The surface covered by the binder lay across the β-strands and adjoining loops of a fibronectin type-III domain-containing protein from Bacilli. It was rich in threonine, whose side chain offers both a hydroxyl for hydrogen bonding and a methyl group for packing.

Target sequence: MLKLHPNAPQKPAIPTNLTGTTTVTQANLTWDDAAGATNYSIYRDGEKVGDSAIASYKDTNLTADTEYSYQVTATNESGESDKSTELKLKTSAGSGK

The starting design was a helical minibinder of 66 residues: SSMSRPEFFEELQRLLGAGDPERALLLILNFMRENPDMSPDRMAFLADLADAVRRDVEAQRAAAAQ

Backbone model:
């Protein structure tokens, strides 16, 4: 069942408009759907921390009063996109008055 | 006119960092009302966030009542 591919295999588009908010120990991320994506990978400070099948992610067990840098990639069977623009968020200081 | 999603999250982050979950909750609910055509997954994400912020409002009120 060999067939001609009119186009090269295509990785998904890079996710855009990565945004979010933090509490003391969590970050809540959302971005725009990437064309061709079947999944997303979430990176924190350069390290992969999770996957999501939808254009949102909740990161947990973060340290209070700490800045984190997030990027997201889109994935499909053809590969993984380049990383999105970096989003920097700082968790709240916690219940300290 | 409605805020963009990045503007909304920037303001939400500011209000939560300032310890004003009551205004943060109102901001979320207004954004959901003003953007009824957003995807079901995004709407559910915001609804869950509103529920978490509502619990912070309740906790803040309980502490103030002592």
């Amino acid at each position: 069942m060999l067939k001609l591919h009119p186009n090269a295999p295509q990785k998904p588009a890079i996710p855009t408009n990565l945004t979010g908010t933090t509490t003391v120990t969590q970050a809540n991320l959302t971005w725009d759907d990437a064309a061709g994506a079947t999944n997303y990978s979430i990176y924190r400070d350069g390290e992969k921390v999770g996957d999501s099948a939808i254009a949102s992610y909740k990161d947990t067990n973060l340290t209070a009063d700490t800045e984190y840098s997030y990027q997201v990639t889109a994935t499909n069977e053809s590969g993984e996109s380049d990383k999105s623009t970096e989003l920097k968020l700082k968790t709240s200081a916690g219940s300290g008055k | 006119s409605s805020m963009s999603r990045p503007e909304f999250f920037e303001e939400l982050q500011r209000l939560l960092g300032a310890g004003d979950p009551e205004r943060a909750l109102l901001l979320i609910l207004n954004f959901m009302r003003e953007n009824p055509d957003m995807s079901p997954d995004r709407m559910a994400f915001l609804a869950d966030l509103a529920d978490a912020v509502r619990r912070d409002v309740e906790a803040q009120r309980a502490a103030a009542a002592q």

All structures and effects on binding were evaluated computationally, and none was measured. Each candidate was built from the current lead, initially the starting design, which had no reliably predicted position on the target.

Carrying Leu16→Ser, the binder formed a far stronger predicted interaction with the target than the starting design did. A defined complex emerged, in which Ser16 on helix 1 hydrogen-bonded to the side chain and backbone of target Thr22 and, through its own backbone, to target Ser92. A small hydroxyl probably suited this polar spot better than a bulky hydrocarbon. This candidate became the current lead.

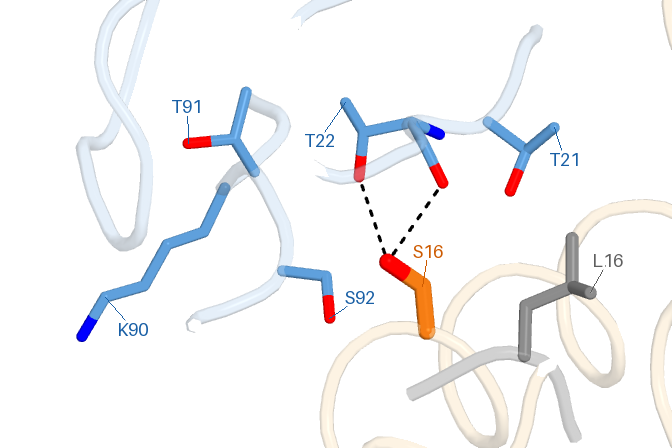
Leu16→Ser near target Thr22 and Ser92, with the old side chain gray, the new one orange and target residues blue. Each close-up shows one of several predicted models, with close polar atoms joined by dashes; only those that persist from model to model count as bonds in the text.

The Leu49→Asn variant showed greatly reduced predicted binding and was dropped. Leu49, on helix 3, had packed against target Thr21 and Asn28. Asparagine stayed against Asn28 and added a hydrogen bond to it, but lost Thr21, while binder Asp41 left target Ile54. The new bond apparently could not replace leucine's nonpolar packing.

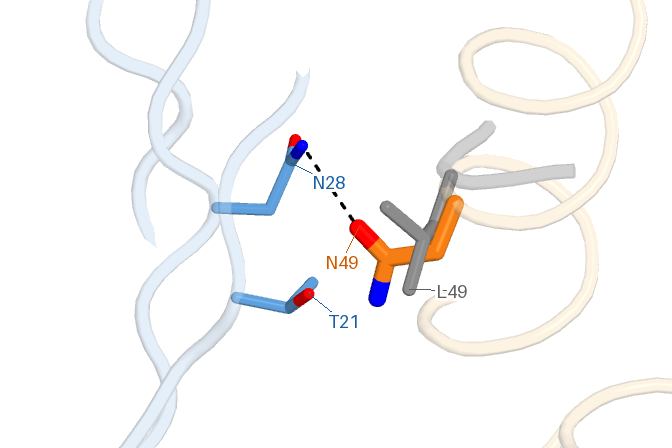
Leu49→Asn beside target Thr21 and Asn28.

Arg5→Leu, Gln13→Glu and Arg42→Glu yielded a binder expected to grip the target far less firmly than the current lead. It could not be placed reliably and was discarded. Both arginines had formed salt bridges with target Asp32, and Gln13 had hydrogen-bonded to target Thr21, Thr22 and Lys90. Removing positive charge and putting an acid near Asp32 may have hurt, but the mutations were not separated.

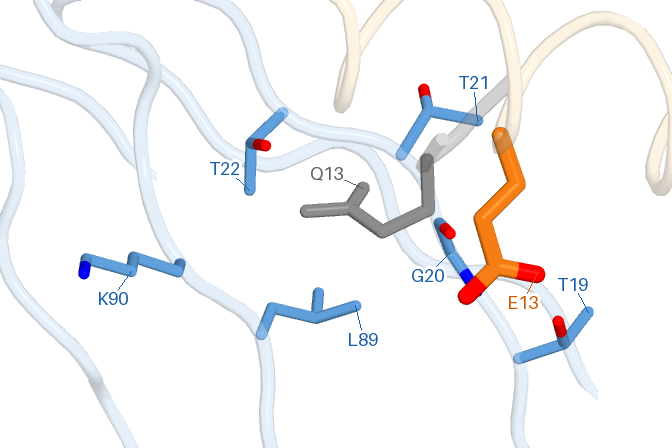
Gln13→Glu among target Thr21, Thr22, Leu89 and Lys90.

With Leu12→Val, the modelled interaction was much weaker than that of the current lead, so leucine stayed. Either side chain rested on target Thr21, but with valine, binder Ser16, one helical turn away, lost its hydrogen bonds to target Thr22 and Ser92. Valine branches close to the backbone and is less suited to helices, so it may have shifted how helix 1 sat.

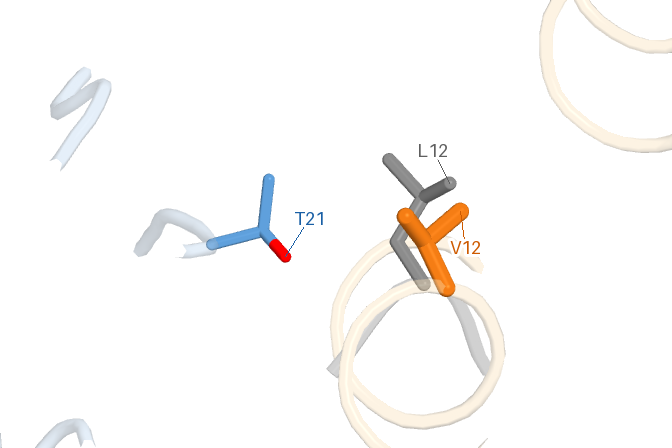
Leu12→Val next to target Thr21.

The variant combining Leu12→Lys, Ser16→Ala and Asp48→Ser showed sharply reduced predicted binding, with no dependable placement, and was set aside. Alanine removed the hydroxyl that had bonded to target Thr22, and lysine put a charge where leucine had met target Thr21. Asp48 had only grazed target Lys58. The helix 1 mutations seemed the likelier causes, though neither was isolated.

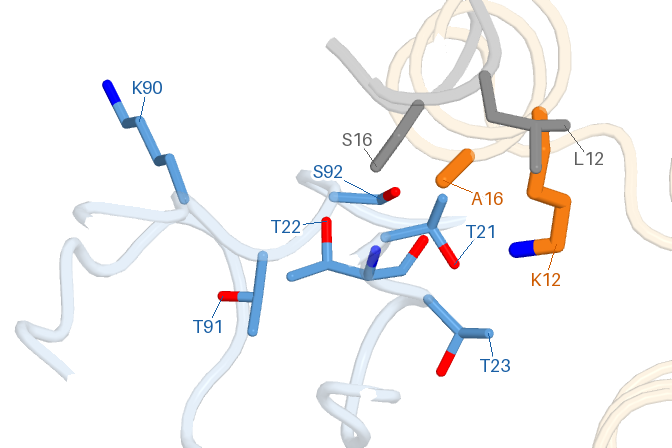
Ser16→Ala and Leu12→Lys near target Thr21, Thr22 and Ser92.

Phe9→Leu, Phe45→Thr and Asp56→Val gave a binder with a far looser computed grip than the current lead. No convincing complex formed, and none was kept. Phe9 had covered target Thr19, Gly20 and Thr30, and Phe45 had spanned target Asn28, Leu29, Thr30 and Ser56. Smaller side chains probably could not match these broad rings, nor could valine reproduce Asp56's hydrogen bond to the backbone of target Val24.

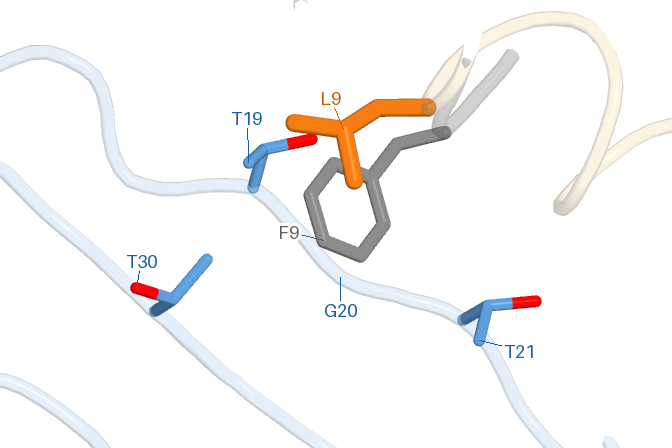
Phe9→Leu, overlaid on the earlier design's pose, with target Thr19, Gly20, Thr21 and Thr30.

Carrying Arg5→Phe, the binder was predicted to interact far more weakly than the current lead. Arg5, early in helix 1, had paired with target Asp32, whereas the variant had no trustworthy position on the target. An aromatic ring cannot form a salt bridge, which suggested that this site favored a charged or polar partner. Arginine was retained.

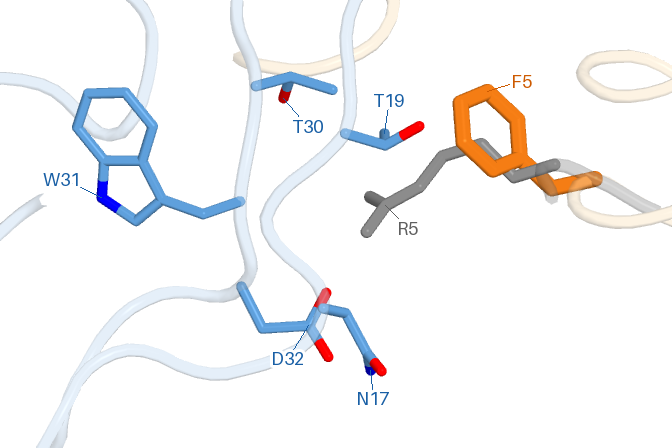
Arg5→Phe near target Thr30, Trp31 and Asp32.

The Ala52→Gln variant showed much poorer modelled binding and was not pursued. Both residues made only glancing contact from helix 3 with target Thr23 and Gln26. Elsewhere, binder Ser16 lost hydrogen bonds to target Ser92 and the Thr22 side chain, while binder Arg5 gained contacts with target Thr19, Thr30 and Trp31. The larger residue may have tilted the binder, but its own contacts did not explain the drop.

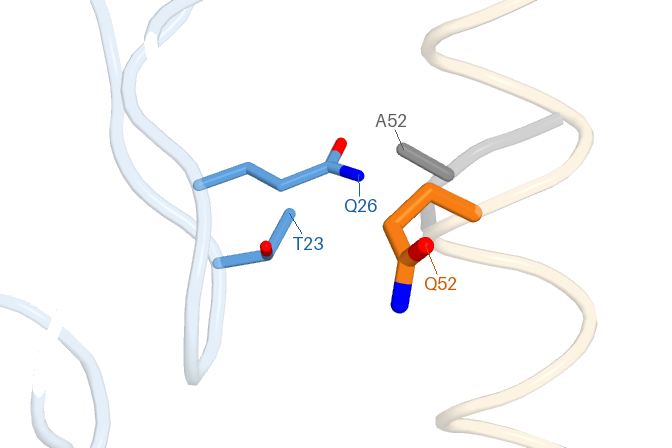
Ala52→Gln beside target Thr23 and Gln26.

Gln13→His yielded a binder predicted to hold the target far less firmly, and the current lead stood. Glutamine had hydrogen-bonded to target Thr21 and Thr22 and the backbones of Thr22 and Lys90, while leaning on Leu89. With histidine, the binder's placement became uncertain. A rigid ring probably could not reproduce the bonding geometry of the flexible amide.

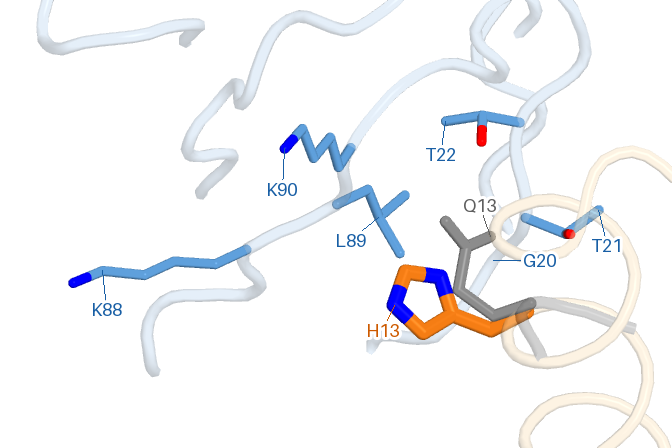
Gln13→His, overlaid on the earlier design's pose, with target Thr21, Thr22, Leu89 and Lys90.

With Gly17→Gln, Ser39→Ala and Asp56→Glu, the binder formed a stronger predicted interaction than the current lead. Where glycine had made no lasting contact, Gln17 lay against target Lys90 and hydrogen-bonded to its backbone. Glu56 kept the contacts with target Val24 and added packing on Thr23, while loop position 39 stayed off the interface. Binder Arg5 and Gln13 gained hydrogen bonds, although Ser16 lost its bond to target Ser92 and Arg42 its bridge to target Asp32. Longer reach plausibly helped, but no single mutation could be credited. All three were carried forward.

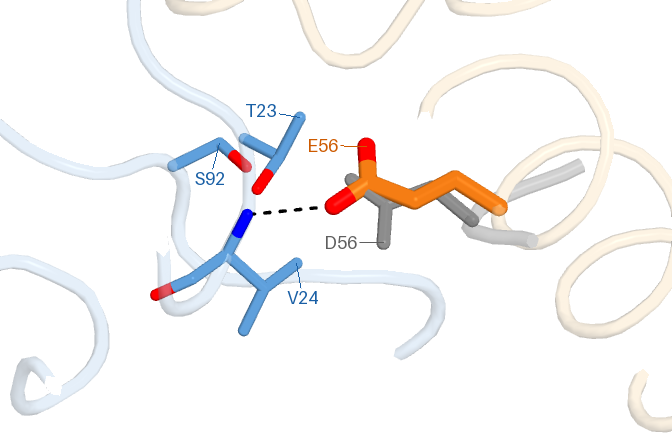
Asp56→Glu with target Thr23, Val24 and Ser92.

The Phe8→Leu variant showed improved predicted binding and became the current lead. Neither residue at this helix 1 position touched the target consistently, so the effect was probably indirect, perhaps through the packing of the helices. New hydrogen bonds joined binder Arg5 to the target Trp31 backbone, the binder Leu12 backbone to target Thr21, and binder Arg42 to target Thr30. Meanwhile, Arg5 let go of target Asn17, and binder Phe45 of target Thr30.

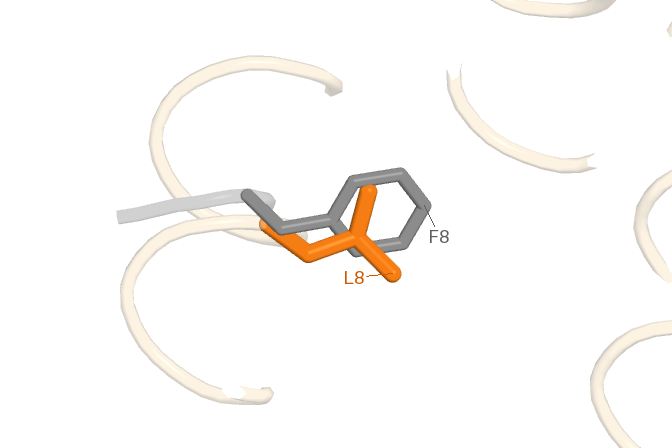
Phe8→Leu, with no target residue near enough to be drawn.

Leu12→Ala, Leu29→Glu and Glu56→Asp produced a binder expected to grip less firmly than the current lead, and were rejected. Ala12 still touched target Thr21 but lacked the backbone hydrogen bond, and binder Ser16 traded its bond to the target Thr22 side chain for one to Ser92. Asp56 preserved glutamate's contacts, and position 29 on helix 2 stayed clear of the target. Reduced bulk at position 12 was a plausible cause, as was an effect of Glu29 on the binder's fold.

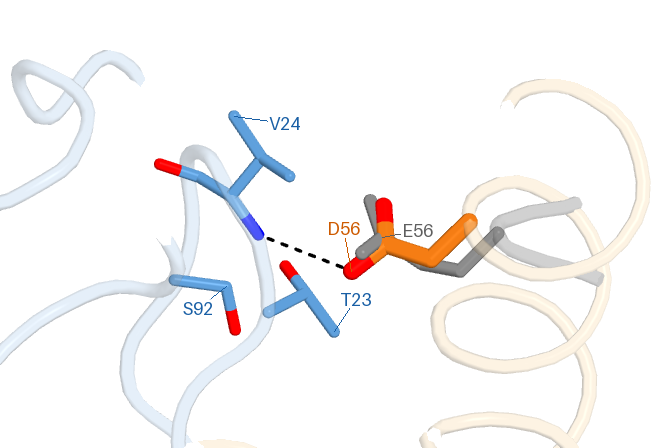
Glu56→Asp with target Thr23, Val24 and Ser92.

Carrying Ala59→Ile, the binder formed a modelled interaction that roughly matched that of the current lead. The Ala59 backbone, late in helix 3, had hydrogen-bonded to target Ser95, which isoleucine merely brushed. That peripheral bond appeared to contribute little. Alanine stayed.

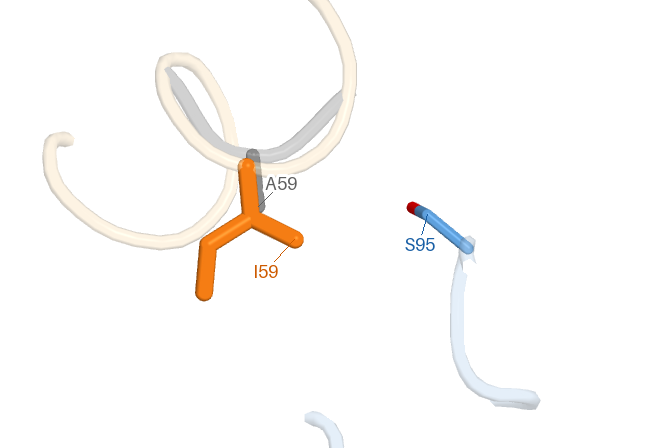
Ala59→Ile next to target Ser95.

The Gln13→Ile variant showed reduced computed binding and was not kept. Isoleucine packed against target Gly20, Thr21 and Leu89 but made none of glutamine's hydrogen bonds, and binder Arg5 and Pro6 also lost contacts. Packing seemed to compensate only partly for the missing amide.

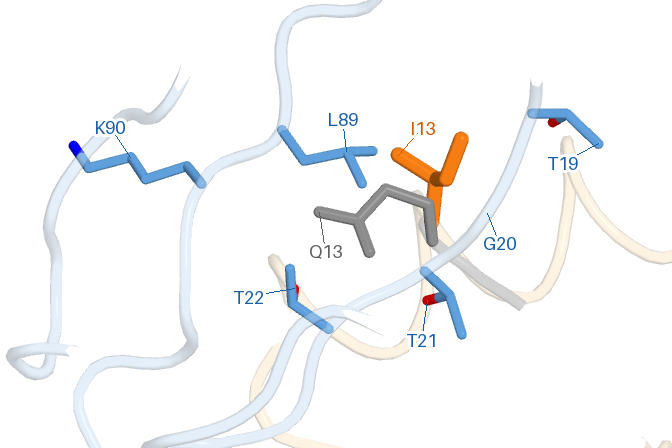
Gln13→Ile among target Gly20, Thr21, Thr22 and Leu89.

Ser16→Glu, Arg42→Leu and Phe45→Gln yielded a far weaker predicted grip than that of the current lead. The candidate lacked a credible docked position and was abandoned. Ser16 had bonded to target Thr22, Arg42 had engaged target Thr30, Trp31 and Asp33, and Phe45 had lain across target Asn28, Leu29, Ser56 and Tyr57. Crowding at position 16 or loss of the ring could have been responsible, but their shares were unresolved.

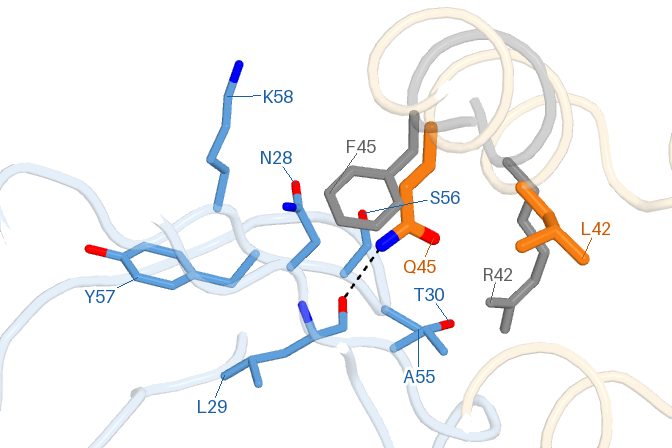
Phe45→Gln and Arg42→Leu near target Asn28, Thr30, Ser56 and Tyr57.

With Arg42→Gln, the predicted interaction was about equal to that of the current lead, which was retained. Glutamine exchanged arginine's bonds to target Thr30, Trp31 and Asp33 for a hydrogen bond to target Ser56. Binder Arg5 lost its salt bridge, Ser16 swapped a bond to target Thr22 for one to Ser92, and Phe9 spread onto target Asn28 and Leu29. The gains may have offset the losses.

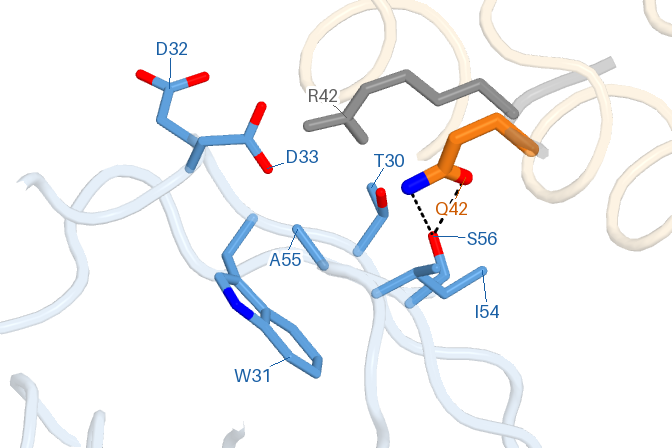
Arg42→Gln with target Thr30, Trp31, Asp33 and Ser56.

The variant with Phe9→Tyr, Glu56→Asp and Gln60→Asp showed reduced predicted binding and was not adopted. Tyr9 kept the ring's contacts and added target Asn28, Asp56 matched glutamate's contacts, and Asp60 hydrogen-bonded to target Ser95, which glutamine had scarcely reached. However, binder Arg5 lost its packing on target Thr30 and its bridge to Asp32, and binder Pro6 left target Asn17. Those losses may have outweighed the additions, though they could not be assigned to one mutation.

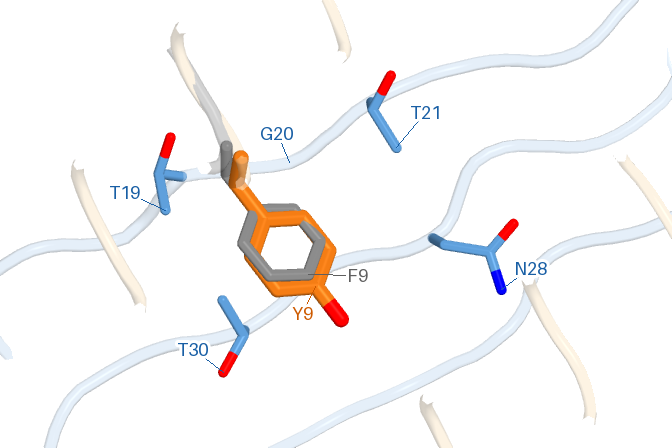
Phe9→Tyr over target Thr19, Gly20, Thr21, Asn28 and Thr30.

The best design overall carried Phe8→Leu, Leu16→Ser, Gly17→Gln, Ser39→Ala and Asp56→Glu. It had a confidently modelled interface and far better predicted binding than the starting design.

Final sequence: SSMSRPELFEELQRLSQAGDPERALLLILNFMRENPDMAPDRMAFLADLADAVRREVEAQRAAAAQ

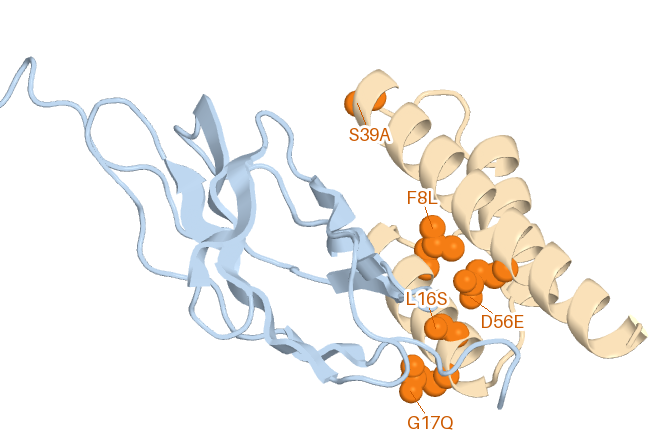
The whole final complex, with the target pale blue, the binder pale orange and side chains that differ from the start as orange spheres.

Against this target, the predictions favored an interface carried by helices 1 and 3. On helix 1, they favored a small hydroxyl at position 16 and a glutamine amide at 13, which together bonded to target Thr21, Thr22 and Lys90, and an arginine at 5 facing target Asp32. Nonpolar packing across the strands came from phenylalanines at 9 and 45 and leucines at 12 and 49, although the rings were only ever changed alongside other residues. Leucine at 8 helped from outside the interface. Binder Gln17 and Glu56 reached the target backbone, but their support came from combined mutations. Position 42 tolerated glutamine, and 59 tolerated isoleucine.

The predictions disfavored leucine at binder position 16, histidine or isoleucine at 13, phenylalanine at 5, valine at 12, asparagine at 49, and glutamine in place of the small alanine at 52. New contacts at a mutated site did not guarantee better predicted binding, particularly when established contacts elsewhere were lost.